# Fitting a nanobody to the strands and loops of a YceI-like protein

How does a binder cover exposed aromatic and aliphatic side chains when lysines and small polar groups lie right beside them? That is the problem posed by this site on a lipid/polyisoprenoid-binding YceI-like domain-containing protein from Bacteroidota. The binder is a 126-residue nanobody. Every structure and binding outcome here comes from computational prediction rather than measurement.

Target sequence: MMIGQLIEKEQIPQFKFIAAPEDKSATFKEKLEGALRLGNEFKAKTEISFQTDSGPKRIETTVWSLTDKYLQIKSGVLIPLKSILEIEY

Starting nanobody: QVQLQESGGGLVQAGGSLRLSCAASGRTSRIDLMGWYRQAPGKEREFVATIIWEGFTNYADSVKGRFTISRDNAKNTVYLQMNSLKPEDTAVYYCAAVDKNSEKIPGFGDDGYDYWGQGTQVTVSS

Modelled complex:
Amino acid sequence: MMIGQLIEKEQIPQFKFIAAPEDKSATFKEKLEGALRLGNEFKAKTEISFQTDSGPKRIETTVWSLTDKYLQIKSGVLIPLKSILEIEY
Amino acid sequence: QVQLQESGGGLVQAGGSLRLSCAASGRTSRIDLMGWYRQAPGKEREFVATIIWEGFTNYADSVKGRFTISRDNAKNTVYLQMNSLKPEDTAVYYCAAVDKNSEKIPGFGDDGYDYWGQGTQVTVSS
């Protein structure tokens, strides 16, 4: 069971991102880049948990893209990879 | 060191448009993420939009569909096209940027940014 209070993506701006206890940015980036290379068919709902100043939060959304430092989810919202606790699809 | 200078503010009637520019100078290769914030009198500074590059943008809900952020890397300049302006959009608009080596974690709050401009006033009259 993924850690974090389930929220809607529209609630994300209410919280301040902070670093996850372990920086798994490189792992998440490598995993997601592989999926994106296969035709950008990453349309399935993805569960993402991330650390905030009000404790862990989780959302279910679509991943649109990513960079070295950020994950972009549906509606263009950016989540810093350093704040991500877990990603499941 | 990076310097940011906003321009393009002014007085406009409700329903009108303005285009803000933010020119970056100095060590501009250190810039990662750029964005716009605004502060109305008596209120806290609030998020408006961010951009890494074309296609990696984010907007506050209050401006989605009306404002467009864009970036011209050749000119080291970020723009904010503001359409369908409302009196509620009246504020000082600030350009901000994140240093590639920053230990800060940028988000919707203003405490994740390393560089700030001096601001440009936008006033929307009814």

Numbering is sequential along each chain, not by an antibody scheme. Initially, the nanobody's CDR2 lies across the target's strands around Tyr70, Gln72 and Leu78, while CDR3 reaches the stretch from Ile12 to Ala19. Binder Asp32 and Asp111 form salt bridges with target Lys69 and Lys16, respectively. Each trial is made from, and compared with, the working design, meaning the best so far.

## The strand surface around Tyr70 and Leu78

Trial 1 changes Asn58 to Asp in CDR2, and the variant ranks lower. The asparagine rests against target Gly76 and Leu78, whereas the aspartate variant cannot be placed reliably. The two side chains are nearly the same shape, so the likely cost is a charge beside a nonpolar surface.

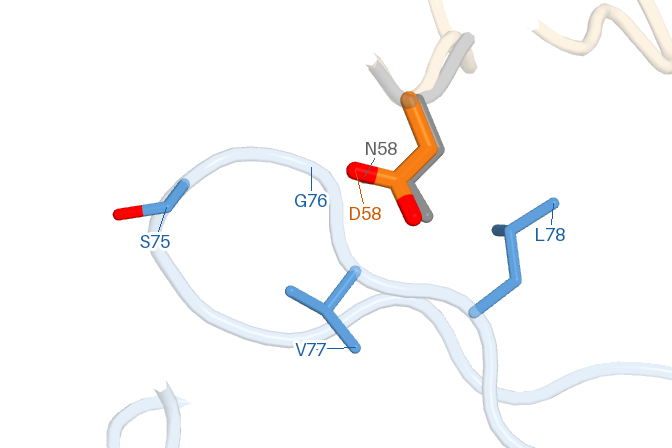
Asn58 to Asp, laid onto the earlier pose near target Gly76 and Leu78, with the old side chain gray, the new one orange and target residues blue. In every panel, a dashed line is a polar contact in that particular model; the text counts only contacts that most of the models share.

Trial 2 combines Leu33 to Val in CDR1 with Pro106 to Ala in CDR3, and is predicted to destabilize the complex. The proline lies against target Tyr70, and the leucine grazes Tyr70 and Leu78. Trimming both may uncover that patch, though no dependable pose emerges to show it.

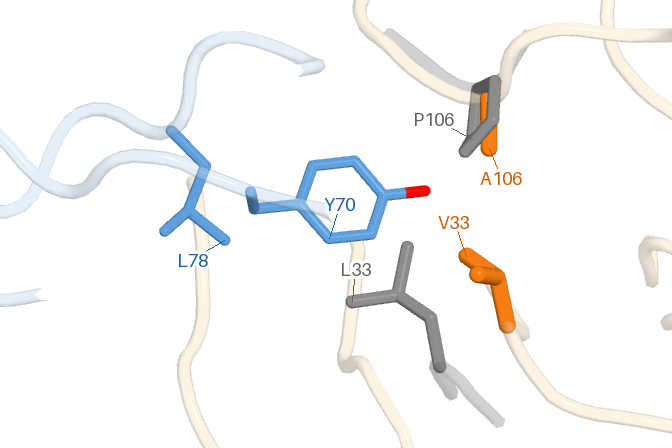
Pro106 to Ala and Leu33 to Val, with target Tyr70 and Leu78.

In trial 3, Thr50 to Val and Gly55 to Leu, both in CDR2, give what is expected to be a weaker binder. The original residues only brush target Leu78 and Gln72, respectively, and the variant's placement is uncertain. Such light contacts explain little; the loop's own shape may suffer.

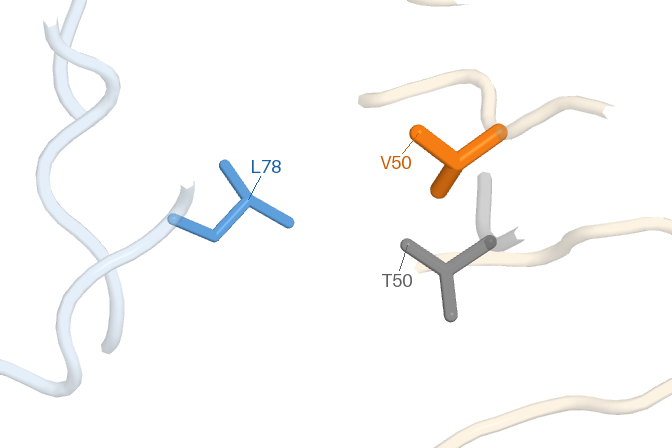
Thr50 to Val beside target Leu78.

Trial 4, Thr50 to Gly with Asn58 to Arg, ranks lower. Both CDR2 positions face target Leu78, and the variant finds no convincing pose. A long, charged arginine may fit poorly where the amide sits, but glycine could also loosen the binder's strand.

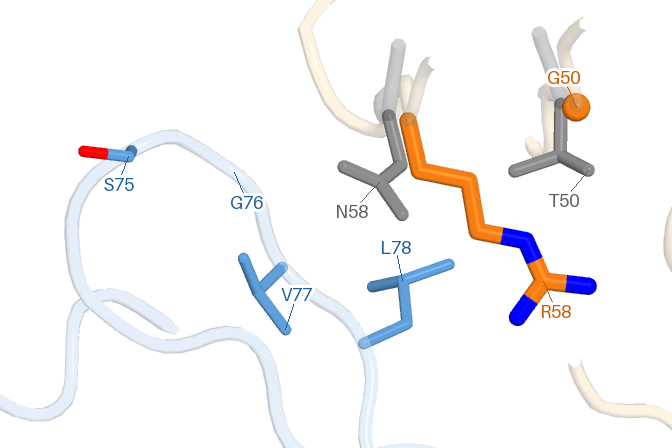
Asn58 to Arg and Thr50 to Gly, with target Ser75 through Leu78.

Ile52 to Leu, the CDR2 replacement in trial 5, leaves the ranking about unchanged. Isoleucine contacts target Tyr70, and its isomer reaches Leu78 as well. The extra reach brings no clear predicted benefit, so the working design keeps isoleucine.

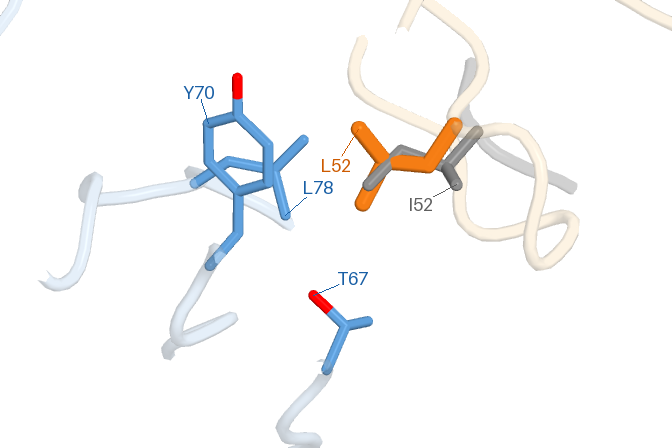
Ile52 to Leu among target Thr67, Tyr70 and Leu78.

Trial 6 pairs Ile52 to Trp with Asn58 to Ser and is predicted to destabilize the complex. The old side chains cover target Tyr70, Gly76 and Leu78; the new ones cannot be located with confidence. The indole may crowd the tyrosine, serine may fall short of the leucine, or both.

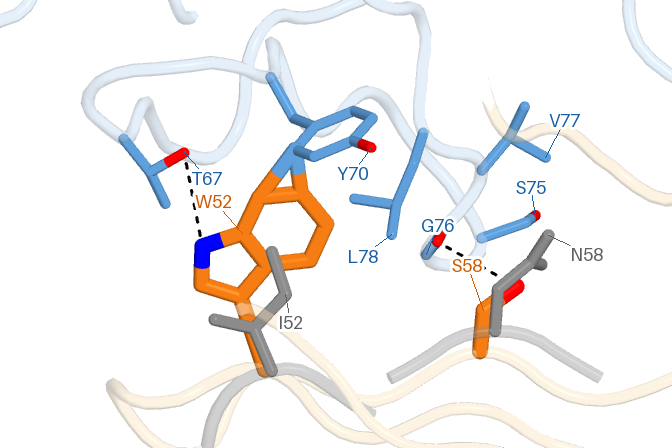
Ile52 to Trp and Asn58 to Ser, near target Tyr70, Gly76 and Leu78.

With Leu33 to Val and Gly55 to Tyr, trial 7 ranks lower. The leucine skims target Tyr70 and Leu78, the glycine skims Gln72, and the variant has no trustworthy pose. Shorter reach in CDR1 and lost backbone freedom in CDR2 are both plausible causes.

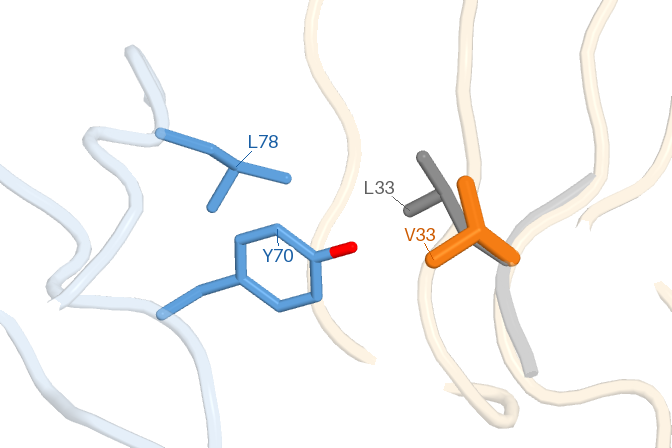
Leu33 to Val, laid onto the earlier pose beside target Tyr70 and Leu78.

## The helical patch at Ile12 and Pro13

Trial 8 changes Leu33 to His and, in CDR3, Phe108 to Arg, and the result is expected to be a weaker binder. The phenyl ring sits on target Ile12 and Pro13. No reliable arrangement is predicted for the variant, perhaps because both replacements bring polar groups to hydrophobic surfaces.

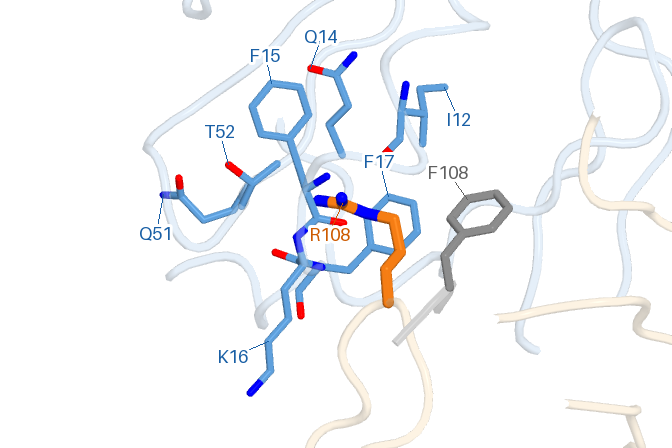
Phe108 to Arg, laid onto the earlier pose near target Ile12, Lys16 and Phe17.

Trial 9 changes Phe108 to Tyr and ranks higher, becoming the working design. The ring stays against target Pro13, although the Ile12 contact drops out of this model. The contacts do not explain the gain; a hydroxyl may simply suit a partly exposed ring.

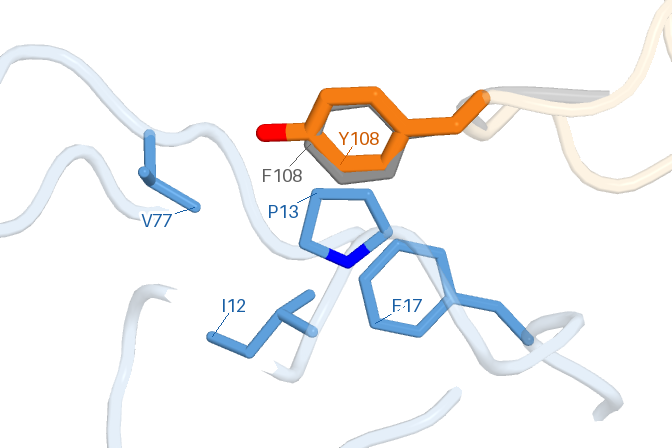
Phe108 to Tyr, with target Ile12, Pro13, Phe17 and Val77.

## The strands and the neighbouring Lys16 loop

Trial 10 combines Ile52 to Leu with Phe56 to Ile in CDR2 and is predicted to stabilize the complex greatly. Both are carried forward. Binder position 52 keeps target Tyr70 and trades Thr67 for Leu78, while position 56 keeps Ser65 and trades Thr67 for Gln72. The aliphatic pair seems to seat better across the strands. Leu52 alone makes little difference in trial 5, which points to Ile56 or the combination, but Ile56 is not tested separately.

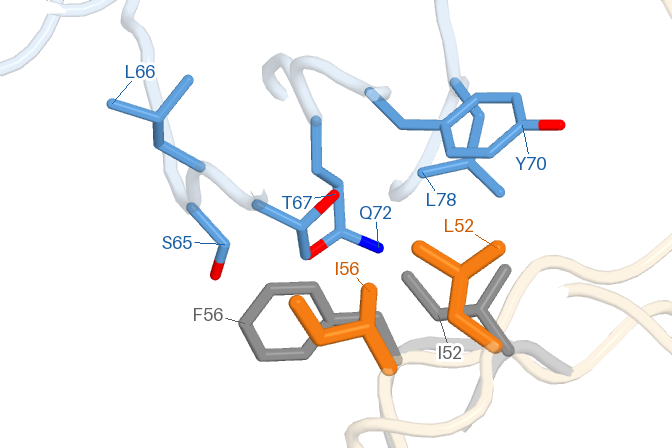
Phe56 to Ile and Ile52 to Leu, with target Ser65, Thr67, Tyr70, Gln72 and Leu78.

In trial 11, Gly107 to Trp and Tyr108 to Trp in CDR3 rank far lower. Where the glycine grazes target Phe17, Trp107 leans on Lys16, and Trp108 has no lasting contact in place of the one with Pro13. The pose shifts and binder Ile56 loses target Gln72, suggesting that the added bulk disturbs CDR2 too.

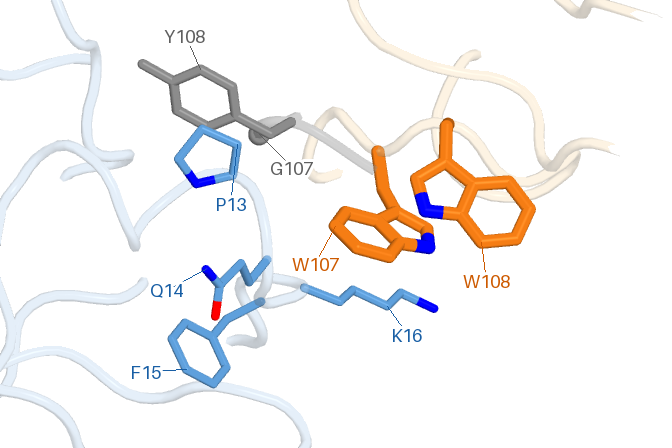
Tyr108 to Trp and Gly107 to Trp near target Pro13 through Lys16, with the old binder laid onto the new pose.

Trial 12, Ile56 to Asn with Gly107 to Arg, is expected to be a much weaker binder. The nanobody docks differently, with Asn56 just brushing target Trp64 instead of covering Ser65 and Gln72. Arg107 brings a positive charge close to target Lys16. Lost packing and repulsion could each contribute.

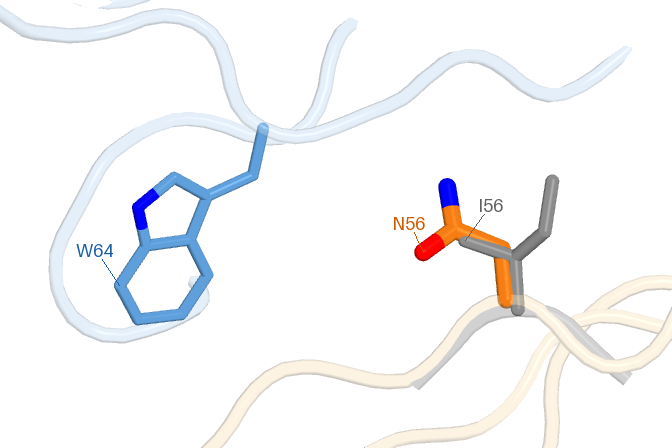
Ile56 to Asn near target Trp64, with the old binder laid onto the new pose.

Leu33 to Ala and Asn58 to Met, in trial 13, rank far lower. In the working design Leu33 now rests on target Tyr70, a contact alanine cannot maintain. Methionine keeps target Leu78 but moves from Gly76 to Val77, and binder Ile56 picks up target Thr67. These new contacts apparently fail to make up for those lost.

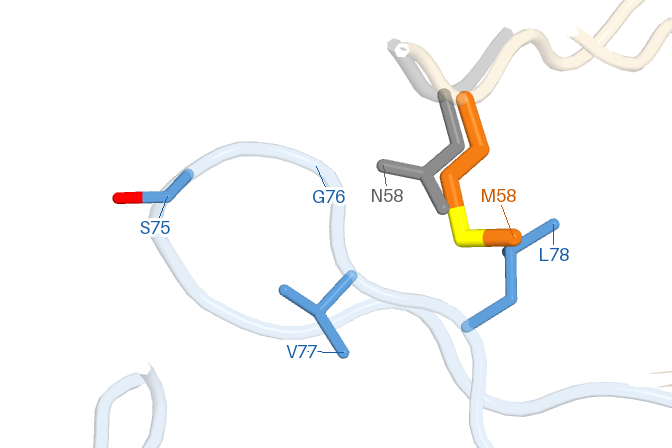
Asn58 to Met beside target Gly76, Val77 and Leu78.

Trial 14 changes only Asn58 to Lys and is predicted to destabilize the complex severely. The amide's fit against target Gly76 and Leu78 gives way to an uncertain placement. Taken with the aspartate result, this suggests that the spot accommodates neither sign of charge.

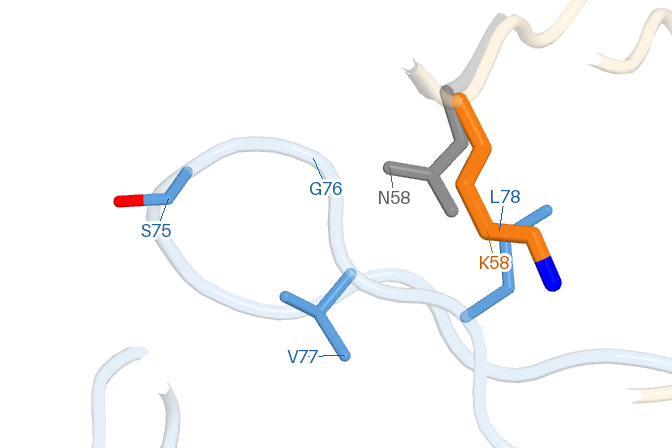
Asn58 to Lys, with target Ser75 through Leu78.

Leu52 to Phe ranks far lower in trial 15. The ring still touches target Tyr70 and Leu78, and hydrogen bonds appear from the binder's Pro106 backbone to Tyr70 and from its Tyr108 to the Leu78 backbone. However, binder Ile56, Asn58 and Ile105 lose target Gln72, Gly76 and Phe17, respectively. The larger side chain probably acts as a wedge, spoiling the packing on either side.

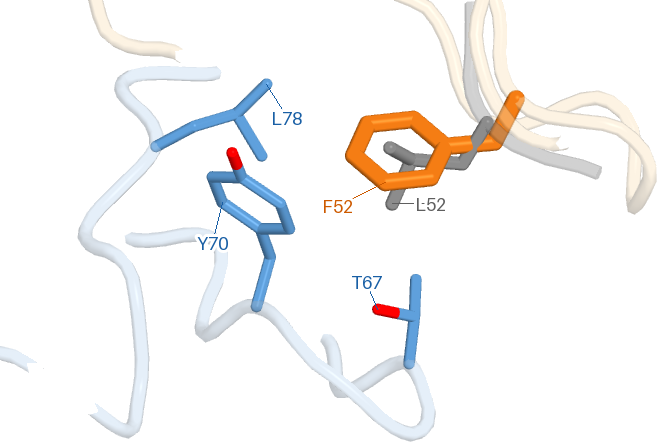
Leu52 to Phe among target Thr67, Tyr70 and Leu78.

## CDR1 and the edge around Lys69

Trial 16 joins Ile31 to Phe in CDR1 with Lys100 to Glu in CDR3, and the variant is expected to be a stronger binder. Both enter the working design. Neither residue at position 31 touches the target consistently, and position 100 keeps its backbone hydrogen bond to target Lys69. Reversing the charge near that lysine may help, but no new salt bridge appears, and the two replacements cannot be separated.

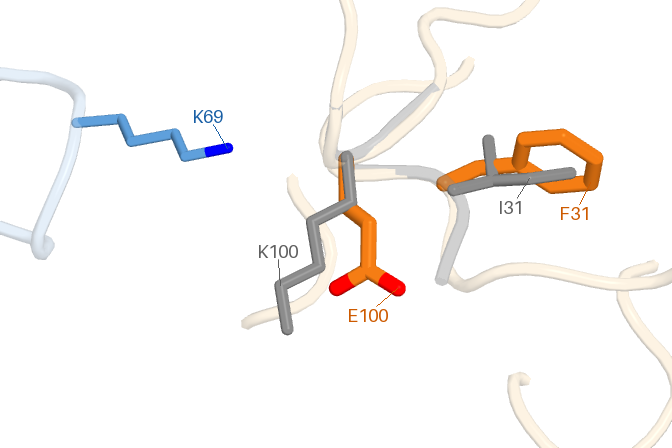
Lys100 to Glu and Ile31 to Phe, with target Lys69.

In trial 17, Leu33 to Glu is predicted to destabilize the complex greatly. Packing against target Tyr70 is exchanged for a hydrogen bond to it. That bond probably cannot repay the lost hydrophobic contact and the cost of stripping water from a carboxylate.

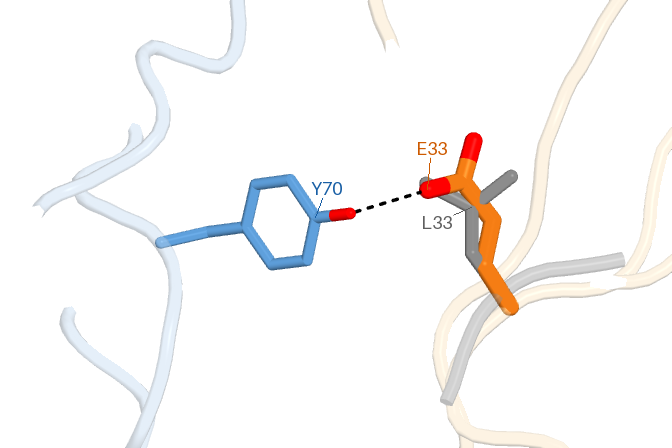
Leu33 to Glu beside target Tyr70.

Trial 18, Asp32 to Glu in CDR1 with Ser102 to Tyr in CDR3, ranks lower. The binder adopts another pose, and position 32 loses its salt bridge to target Lys69. The longer glutamate lies against target Thr67 and hydrogen-bonds to it and to the Asp68 backbone, close to that aspartate's negative charge. Position 102 exchanges a glancing contact with target Lys82 for a backbone hydrogen bond to Lys69. Poorer charge pairing may outweigh the added bonds.

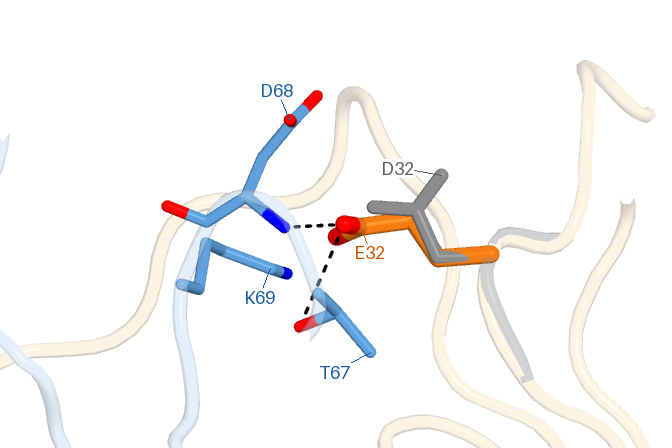
Asp32 to Glu near target Thr67, Asp68 and Lys69, with the old binder laid onto the new pose.

Trial 19 changes Thr28 to Ile in CDR1 and ranks about the same. Neither side chain has a persistent contact with the target, and the threonine stays.

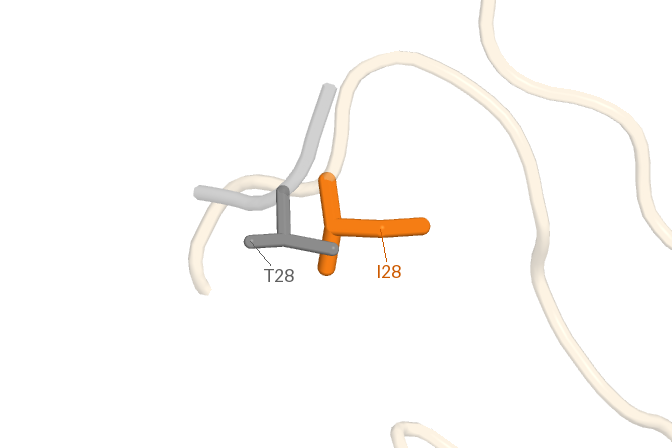
Thr28 to Ile, with no target residue close enough to be drawn.

## The whole interface

The best design overall is the one from trial 16, which ranks far higher than the start. It carries Ile31 to Phe, Ile52 to Leu, Phe56 to Ile, Lys100 to Glu and Phe108 to Tyr, and its interface is predicted with confidence.

Final nanobody: QVQLQESGGGLVQAGGSLRLSCAASGRTSRFDLMGWYRQAPGKEREFVATILWEGITNYADSVKGRFTISRDNAKNTVYLQMNSLKPEDTAVYYCAAVDENSEKIPGYGDDGYDYWGQGTQVTVSS

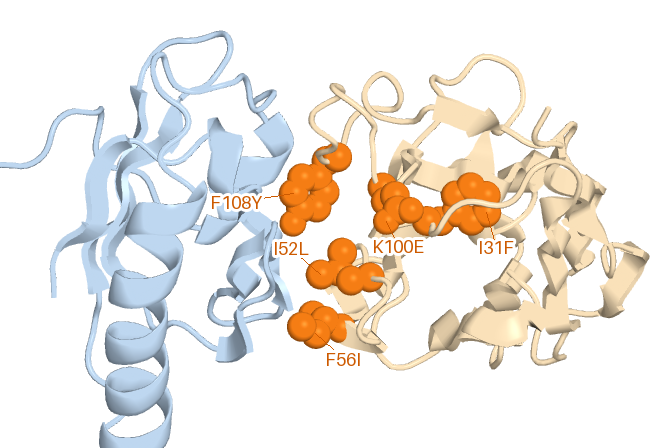
The final complex, with the target pale blue, the binder pale orange and the side chains that differ from the start as orange spheres.

The predictions favor a centre of medium-sized nonpolar side chains: binder Leu33, Leu52 and Pro106 around target Tyr70, Leu52 also on Leu78, and Ile56 across Ser65 and Gln72. Beside target Gly76 and Leu78, they favor the compact, neutral Asn58. In CDR3, Ile105 covers target Phe17, Ile18, Ala19 and Pro80, while position 108 does best with tyrosine, which meets both Ile12 and Pro13 in the final model.

Polar contacts surround this centre. Binder Asp32 and Asp111 pair with target Lys69 and Lys16, the backbones of binder Thr57 and Glu100 bond to target Gln72 and Lys69, and framework Lys64 bonds to the target's Ser75 backbone. Binder positions 57, 64, 105 and 111 are never varied, so their preferences are untested.

The predictions argue against charge at binder positions 33 and 58 and against an aromatic ring at 52. On the less direct evidence of paired replacements, they also disfavor shortening Leu33, making position 56 polar, lengthening Asp32, or putting bulky residues in place of Gly55 or Gly107. Here they favor continuous packing and matched charges over extra hydrogen bonds gained at the expense of either.